Biochemist: The target is a CRISPR-associated protein from Euryarchaeota.

Target sequence: MIDPVTPASGDAYIALLGRSTWALVNAYHAVLHQKGLRPERVIIVTEEPYAQEASIAAEAVGTVSEGYGFTPAIGTEILPEADFVRAGQTIRSLAGDLIRQGFDVAIDITSGRKVTVAGALIAVSVAGLDIRHIYYLAMKNTDDVAKPYMMIPHQIQQIRDIMEDAGARG

Starting minibinder: QFYFYLDDDVSDEMKKKVFKIALLIYLFEKKSGSGTAKDLEILIASMEILAQNNEELKKEFNKYF

The predicted pose of the binder on its target:
Amino acid sequence: MIDPVTPASGDAYIALLGRSTWALVNAYHAVLHQKGLRPERVIIVTEEPYAQEASIAAEAVGTVSEGYGFTPAIGTEILPEADFVRAGQTIRSLAGDLIRQGFDVAIDITSGRKVTVAGALIAVSVAGLDIRHIYYLAMKNTDDVAKPYMMIPHQIQQIRDIMEDAGARG
Amino acid sequence: QFYFYLDDDVSDEMKKKVFKIALLIYLFEKKSGSGTAKDLEILIASMEILAQNNEELKKEFNKYF
């Protein structure tokens, strides 16, 4: 018999993955570096055609995390391709479960396809879930996006937290 | 210029980890055909320059090239 799990008090990071592995890994690195987050859990959510990219992204996330002195538990969730409703249902359930476990939840939308991002954000909003952070790495030009975060000039990339921005305007 | 843009306090160990990630992604995208030729050429050229100036990175680079 498994004992009840002690409520968590750390951060969980849900990263949406579409076509760009670099976008996911660079946003994650920027969050660790500029926002100081050290997630205990990372869940990469992708669509069936990108399952191999998710595996590479998970390895890269783990390696970046080790560089900051910690090791998250990393999982992958795979959605049917282009299924807006299923994406919303899945992300709402993942975030809700993590919140019930006591995590502060961050969602990284940088690499997410528009359908997945829209589905996720609508679903968590309608459910009234208290999402702590919504991260997006903004790039001023596209010529420098396919290389490591540390090799991209700071002046052309900006890590944004939509929840912080929305609250400040309030 | 192809160099690390973070501050001067970035450890050699962190540089090596980032270098390994870049190699991992490069090899995957080249094998799968998913990166553009221009992006892949720029990335690998940047990594060659970094490897020429750092023996630990050079050892890592030479495992694959």
């Amino acid at each position: 018999m498994i004992d009840p799990v002690t409520p968590a008090s750390g951060d969980a990071y849900i990263a949406l993955l579409g076509r760009s592995t670099w976008a996911l890994v660079n946003a994650y690195h920027a969050v660790l570096h500029q926002k100081g987050l050290r997630p205990e859990r990372v869940i990469i959510v992708t669509e069936e055609p990108y399952a191999q990219e998710a595996s590479i992204a998970a390895e890269a996330v783990g390696t970046v995390s080790e560089g900051y002195g910690f090791t998250p538990a990393i999982g992958t969730e795979i959605l049917p391709e282009a299924d807006f409703v299923r994406a919303g249902q899945t992300i709402r359930s993942l975030a809700g479960d993590l919140i019930r476990q006591g995590f502060d939840v961050a969602i990284d939308i940088t690499s997410g396809r528009k359908v997945t991002v829209a589905g996720a954000l609508i679903a968590v909003s309608v459910a009234g879930l208290d999402i702590r952070h919504i991260y997006y790495l903004a790039m001023k030009n596209t010529d420098d996006v396919a290389k490591p975060y540390m090799m991209i000039p700071h002046q052309i990339q900006q890590i944004r937290d939509i929840m912080e921005d929305a609250g400040a305007r309030g | 210029q192809f160099y690390f843009y973070l501050d001067d306090d970035v450890s050699d160990e962190m540089k090596k980890k980032v270098f390994k990630i870049a190699l991992l992604i490069y090899l995957f995208e080249k094998k799968s055909g998913s990166g553009t030729a221009k992006d892949l050429e720029i990335l690998i050229a940047s990594m060659e320059i970094l490897a020429q100036n750092n023996e630990e990175l050079k050892k890592e680079f030479n495992k694959y090239f």

Every structure and binding outcome here is computed rather than measured. With the starting design as the reference, what does L24S + I25A + L50V do?

Structural biologist: In the binder's first helix, L24 touches the target's I56 and E59, and I25 its T21 and W22. L50, in the second helix, meets target M151. The variant is predicted to weaken binding and has no reliable placement. Smaller side chains probably bury less nonpolar surface, but no single substitution can be blamed.

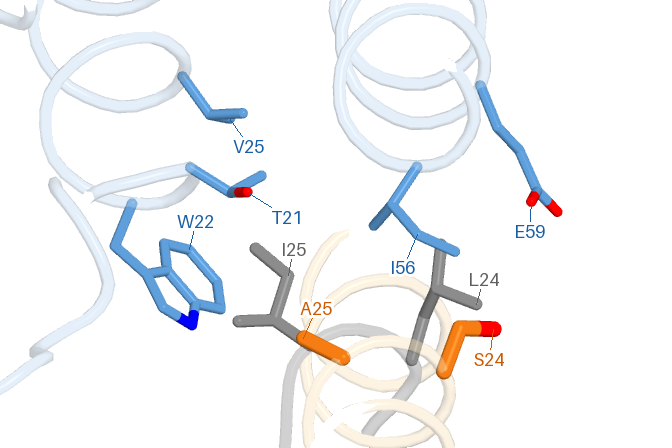
I25A and L24S near target T21, W22, I56 and E59, with old side chains gray, new ones orange and target residues blue. Throughout, dashed lines are the polar contacts of just the one model drawn; a bond that most other predictions lack is treated as absent in the text.

Biochemist: What about M14Y?

Structural biologist: Binder M14, in the first helix, lies against the target's G67, Y68 and M150. Tyrosine is predicted to weaken binding, and the docking becomes uncertain. A rigid ring may not fit where flexible methionine does.

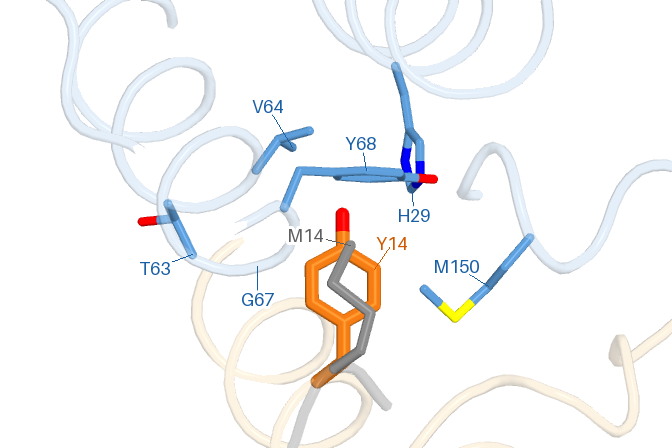
M14Y beside target G67, Y68 and M150.

Biochemist: And A22L, farther along that helix?

Structural biologist: The alanine touches target P148. Predicted binding stays about the same. Leucine adds target W22, while the binder's N-terminal loop rearranges its contacts. There seems to be room for it, without a net benefit.

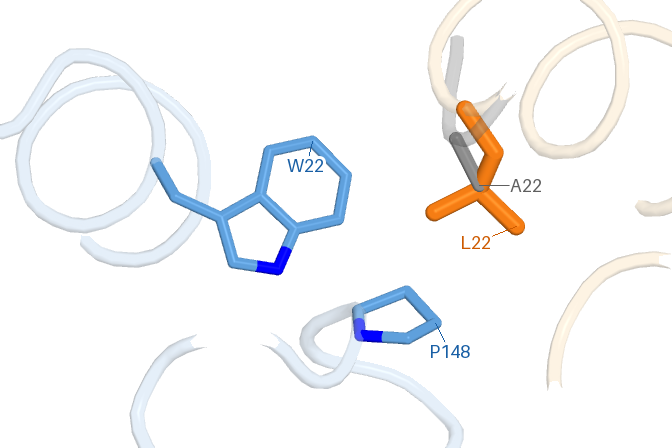
A22L with target W22 and P148.

Biochemist: How does F4L + L24F + L50R fare?

Structural biologist: F4, in the binder's loop, covers target M150 and M151; L24 meets target I56 and E59, and L50 meets M151. The combination is predicted to weaken binding greatly, leaving no trustworthy arrangement. Crowding at 24 or a charge against methionine could contribute, but the effects cannot be separated.

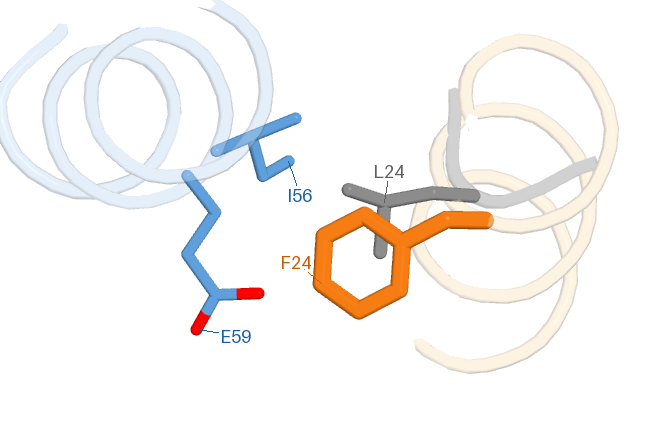
L24F near target I56 and E59.

Biochemist: What happens with L6F?

Structural biologist: This loop leucine reaches the target's H33, Y149 and M150. The modelled binding is essentially unchanged. Phenylalanine sits against M150 and M151 instead, and binder Y5 loses its backbone hydrogen bond to M150 as other bonds form. The loop appears to trade one set of contacts for a comparable one.

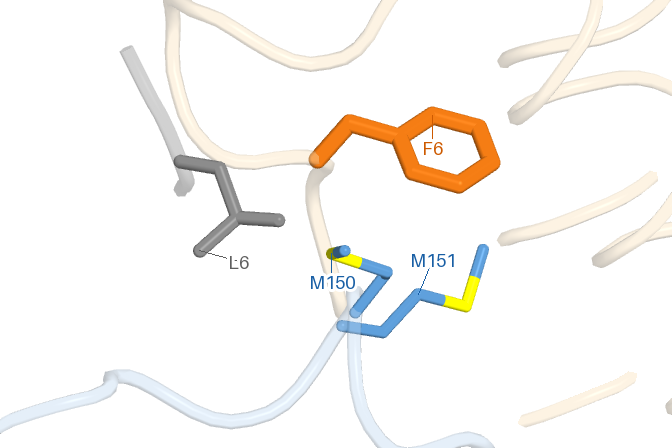
L6F with target M150 and M151, the old binder overlaid on the new pose.

Biochemist: And L50M?

Structural biologist: Binder L50 rests on target M151, and the swap makes no appreciable difference to predicted binding. Methionine keeps that contact, presumably because it is similarly sized and nonpolar.

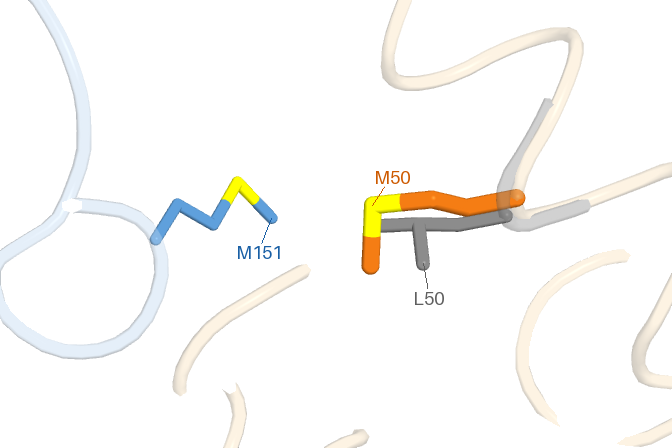
L50M beside target M151.

Biochemist: What does I21W do?

Structural biologist: Binder I21 faces the target's helical A60, T63 and V64. Tryptophan is predicted to weaken binding, with no dependable placement. Its large ring is probably too bulky for this spot.

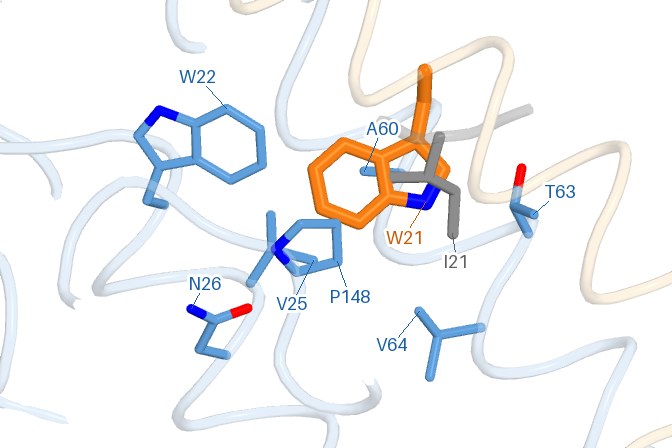
I21W among target W22, A60, T63 and V64.

Biochemist: How about I21Q + L24I + I25T?

Structural biologist: These residues line the binder's first helix, facing target A60, T63 and V64, then I56 and E59, then T21 and W22. Together they leave predicted binding about level. Binder Q21 hydrogen-bonds to the target's A60 backbone, I24 only grazes its partners, and T25 retains target W22. New hydrogen bonds, including some from the binder's loop, may offset the reduced packing.

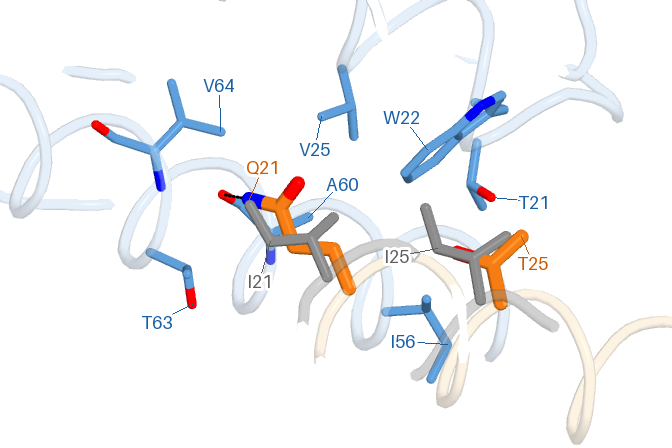
I21Q and I25T near target T21, W22, A60 and T63.

Biochemist: What comes of D39Q?

Structural biologist: D39, in the binder's second helix, touches target A146. Glutamine is predicted to strengthen binding greatly, and this variant becomes the reference. It still touches A146, while binder Y3 gains a hydrogen bond to target K147 and Y5 switches its backbone pairing from target M150 to M151. Those shifts also appear in the previous variant, so they hardly explain the gain. Removing a negative charge near the target's D144 might help.

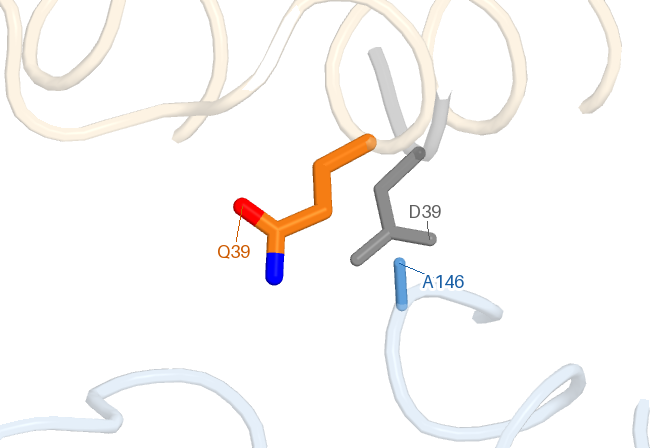
D39Q beside target A146.

Biochemist: From there, what about Y5L + L6I + I21T?

Structural biologist: Binder Y5 now pairs with the backbone of target M151 and touches I152 and P153. L6 meets target M150, and I21 meets W22, A60, T63 and V64. The set is predicted to strengthen binding and is carried into the new reference. Binder L5 and I6 both form backbone hydrogen bonds with target M150, binder F4 moves onto target I152 and P153, and the smaller threonine keeps A60. The loop may be better aligned, though no substitution earns the credit alone.

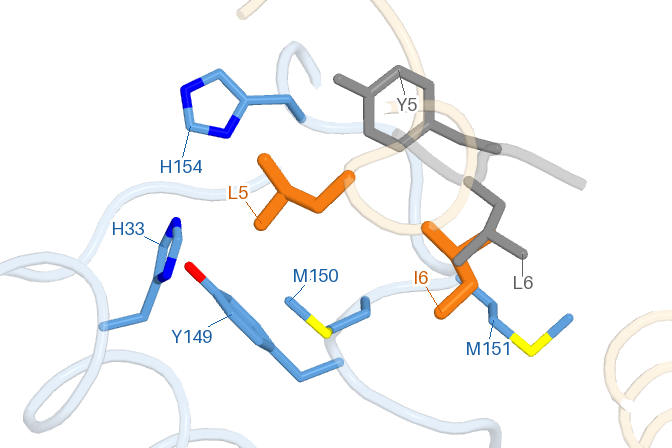
Y5L and L6I along target Y149, M150 and M151, the old binder overlaid on the new pose.

Biochemist: And F2Q, near the binder's N-terminus?

Structural biologist: F2 only brushes target Q155. The substitution is predicted to weaken binding. Glutamine finds no lasting partner; the ring may help settle the chain end, but so marginal a contact explains little.

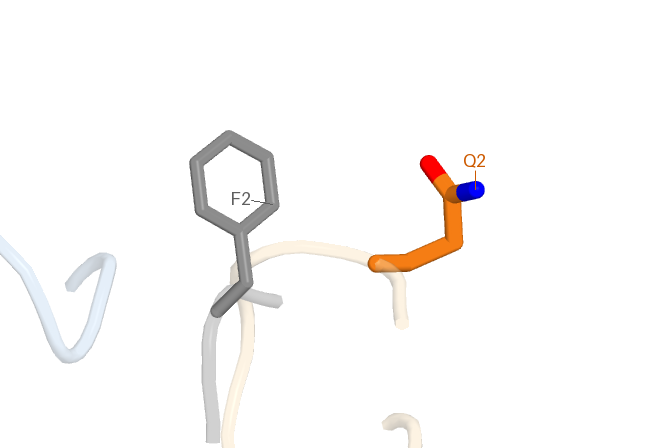
F2Q with the old binder overlaid on the new pose and no target residue close enough to draw.

Biochemist: What does L24I do on its own?

Structural biologist: Binder L24 now spans target I56, E59 and A60. Predicted binding weakens sharply. Isoleucine retains only E59, and binder L5 loses its backbone bond to target M150. Branching close to the backbone probably shortens the side chain's reach. The earlier combination tolerates it, so its cost seems to depend on context.

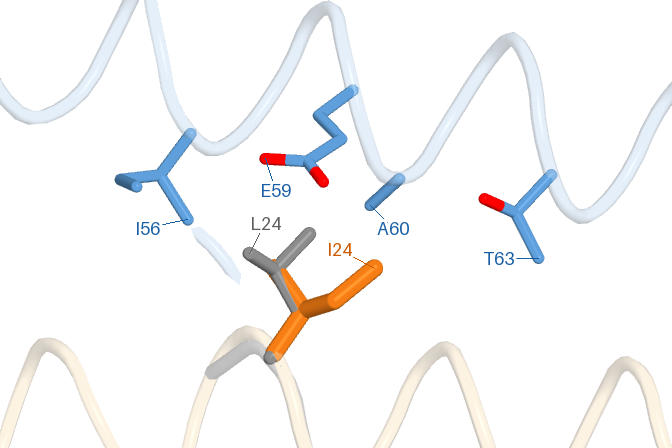
L24I facing target I56, E59 and A60.

Biochemist: How does E13L turn out?

Structural biologist: E13, in the binder's first helix, has no persistent partner on the target. Leucine is predicted to strengthen binding and joins the reference. It makes only glancing contact with target E66 and G67, so the benefit may come from removing repulsion with E66 or from steadying the helix.

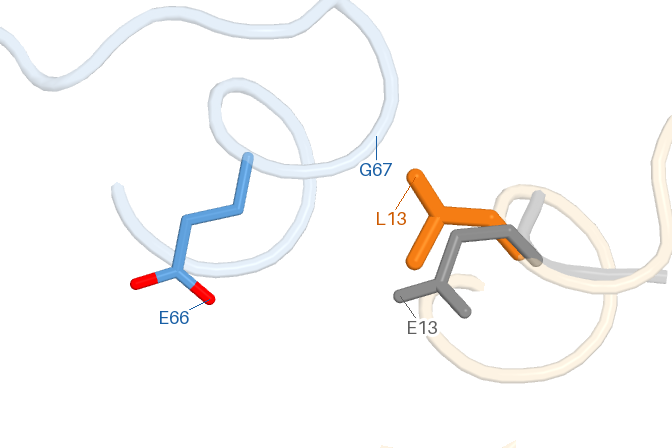
E13L near target E66 and G67.

Biochemist: What if tyrosine returns, with L5Y?

Structural biologist: Binder L5 lies against target Y149 and M150 and bonds to the M150 backbone. The reversal is predicted to weaken binding. Tyrosine pairs with target M151 and touches I152, P153 and H154, while binder I6 and M14 lose their hold on M150. This suggests that leucine helps keep the loop aligned there.

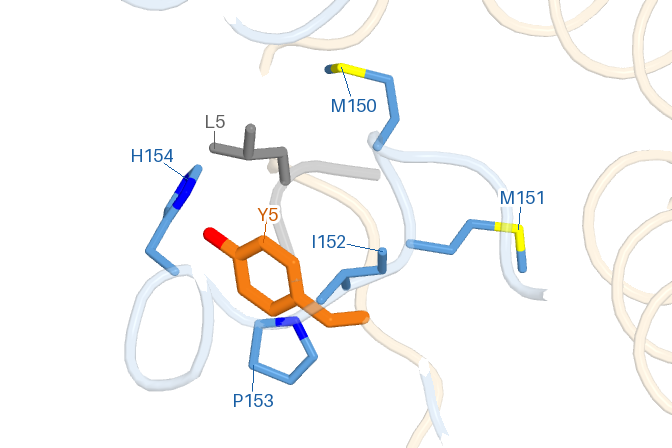
L5Y along target M150 to H154, the old binder overlaid on the new pose.

Biochemist: And K17R?

Structural biologist: K17, in the binder's first helix, touches target T63, E66 and G67 and forms a salt bridge with E66. Arginine is predicted to weaken binding substantially. It keeps all those interactions, although binder L43 loses target K147. The contacts offer no clear explanation; preserving charge is evidently not enough.

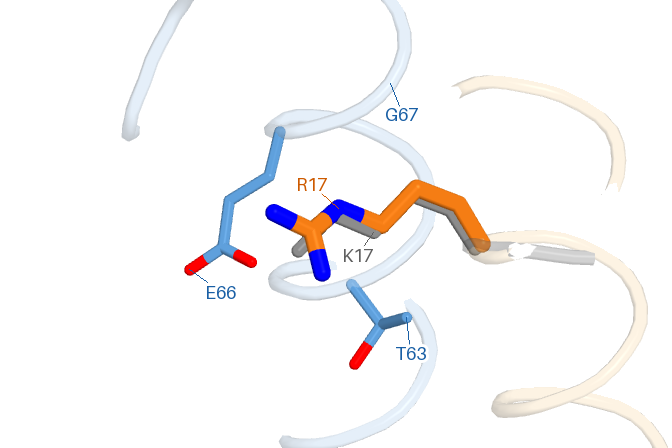
K17R with target T63, E66 and G67.

Biochemist: What is the effect of D7Q?

Structural biologist: This binder loop aspartate makes no consistent target contact. A large weakening of binding is predicted. Q7 hydrogen-bonds to target H154 and the backbones of Y149 and M150, but binder L5 loses its side-chain contacts with target Y149 and M150, and I6 its backbone bond. The new bonds seem to displace a more favorable arrangement.

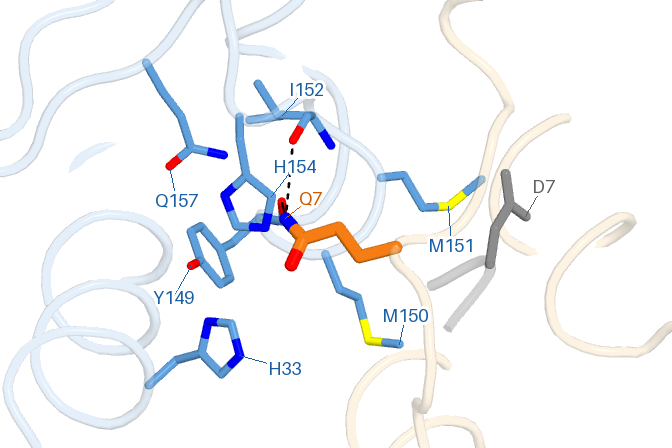
D7Q near target Y149, M150 and H154.

Biochemist: And L5Y + D7Q + F28H together?

Structural biologist: Binder L5 holds target Y149 and M150, D7 has no steady partner, and F28, in the first helix, covers target Q52, E53 and I56. The variant is predicted to weaken binding, though less than D7Q alone. Y5 moves to target I152 and P153, Q7 again bonds to the target's loop, and H28 hydrogen-bonds to target E53. Binder I6 and M14 lose M150, a plausible cause. Histidine's own effect is not isolated.

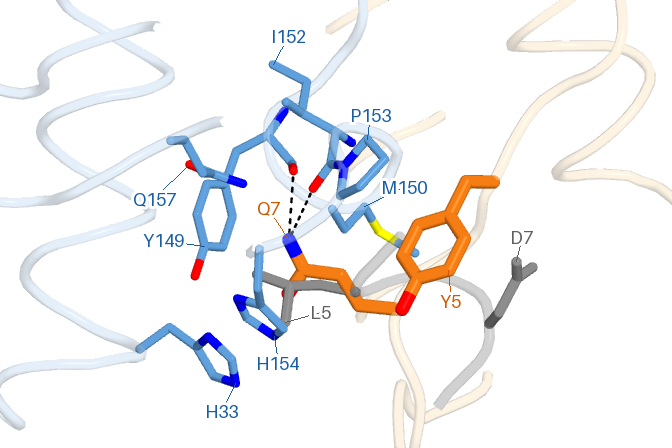
L5Y and D7Q near target Y149, M150, P153 and H154, the old binder overlaid on the new pose.

Biochemist: What about V10A?

Structural biologist: V10, in the binder's loop, leans on target M150. Alanine is predicted to weaken binding by a wide margin. It scarcely reaches M150, and binder L43 loses target K147. Valine's extra carbons probably help enclose the methionine.

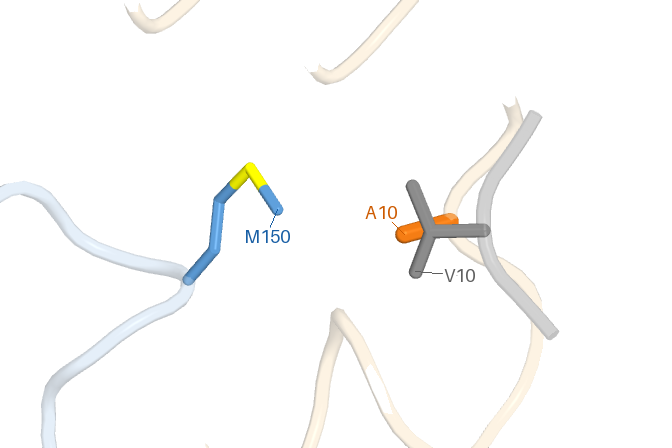
V10A beside target M150.

Biochemist: Which design is best overall?

Structural biologist: The one carrying Y5L + L6I + E13L + I21T + D39Q. It is predicted to bind far more strongly than the start, with a confidently modelled interface.

Final sequence: QFYFLIDDDVSDLMKKKVFKTALLIYLFEKKSGSGTAKQLEILIASMEILAQNNEELKKEFNKYF

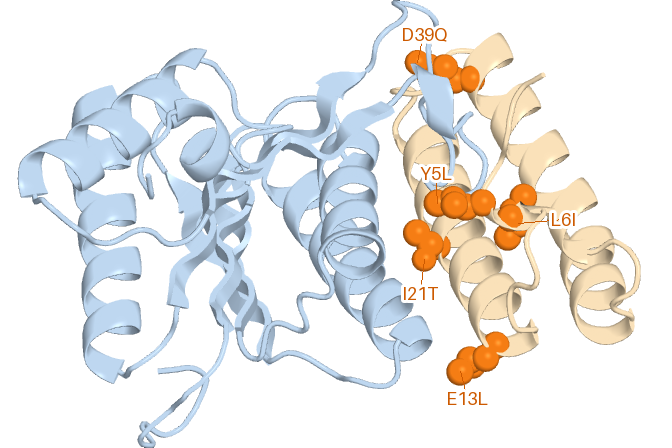
The final complex, with the target pale blue, the binder pale orange and side chains that differ from the start as orange spheres.

Biochemist: So what does this target want from a binder?

Structural biologist: The predictions favor nonpolar cover around the target's M150 and M151. The binder's L5 and I6 pair with the M150 backbone, V10 and M14 flank its side chain, and F4 and a leucine or methionine at 50 meet M151.

Against the target's helices, they favor binder lysine at 17 for E66, a modest side chain at 21 for A60, and leucine at 24 for I56. Binder I25 and L43 meet target W22, and F28 covers target I56, though none is varied alone. At the edges, F2 is worth keeping, and uncharged L13 and Q39 are preferred to the original acids.

They disfavor tyrosine at binder position 14, tryptophan at 21, arginine at 17, alanine at 10 and, in the later designs, isoleucine at 24. Also avoid tyrosine at 5 or glutamine at 7, whose new contacts come at the expense of the binder's existing hold on target M150.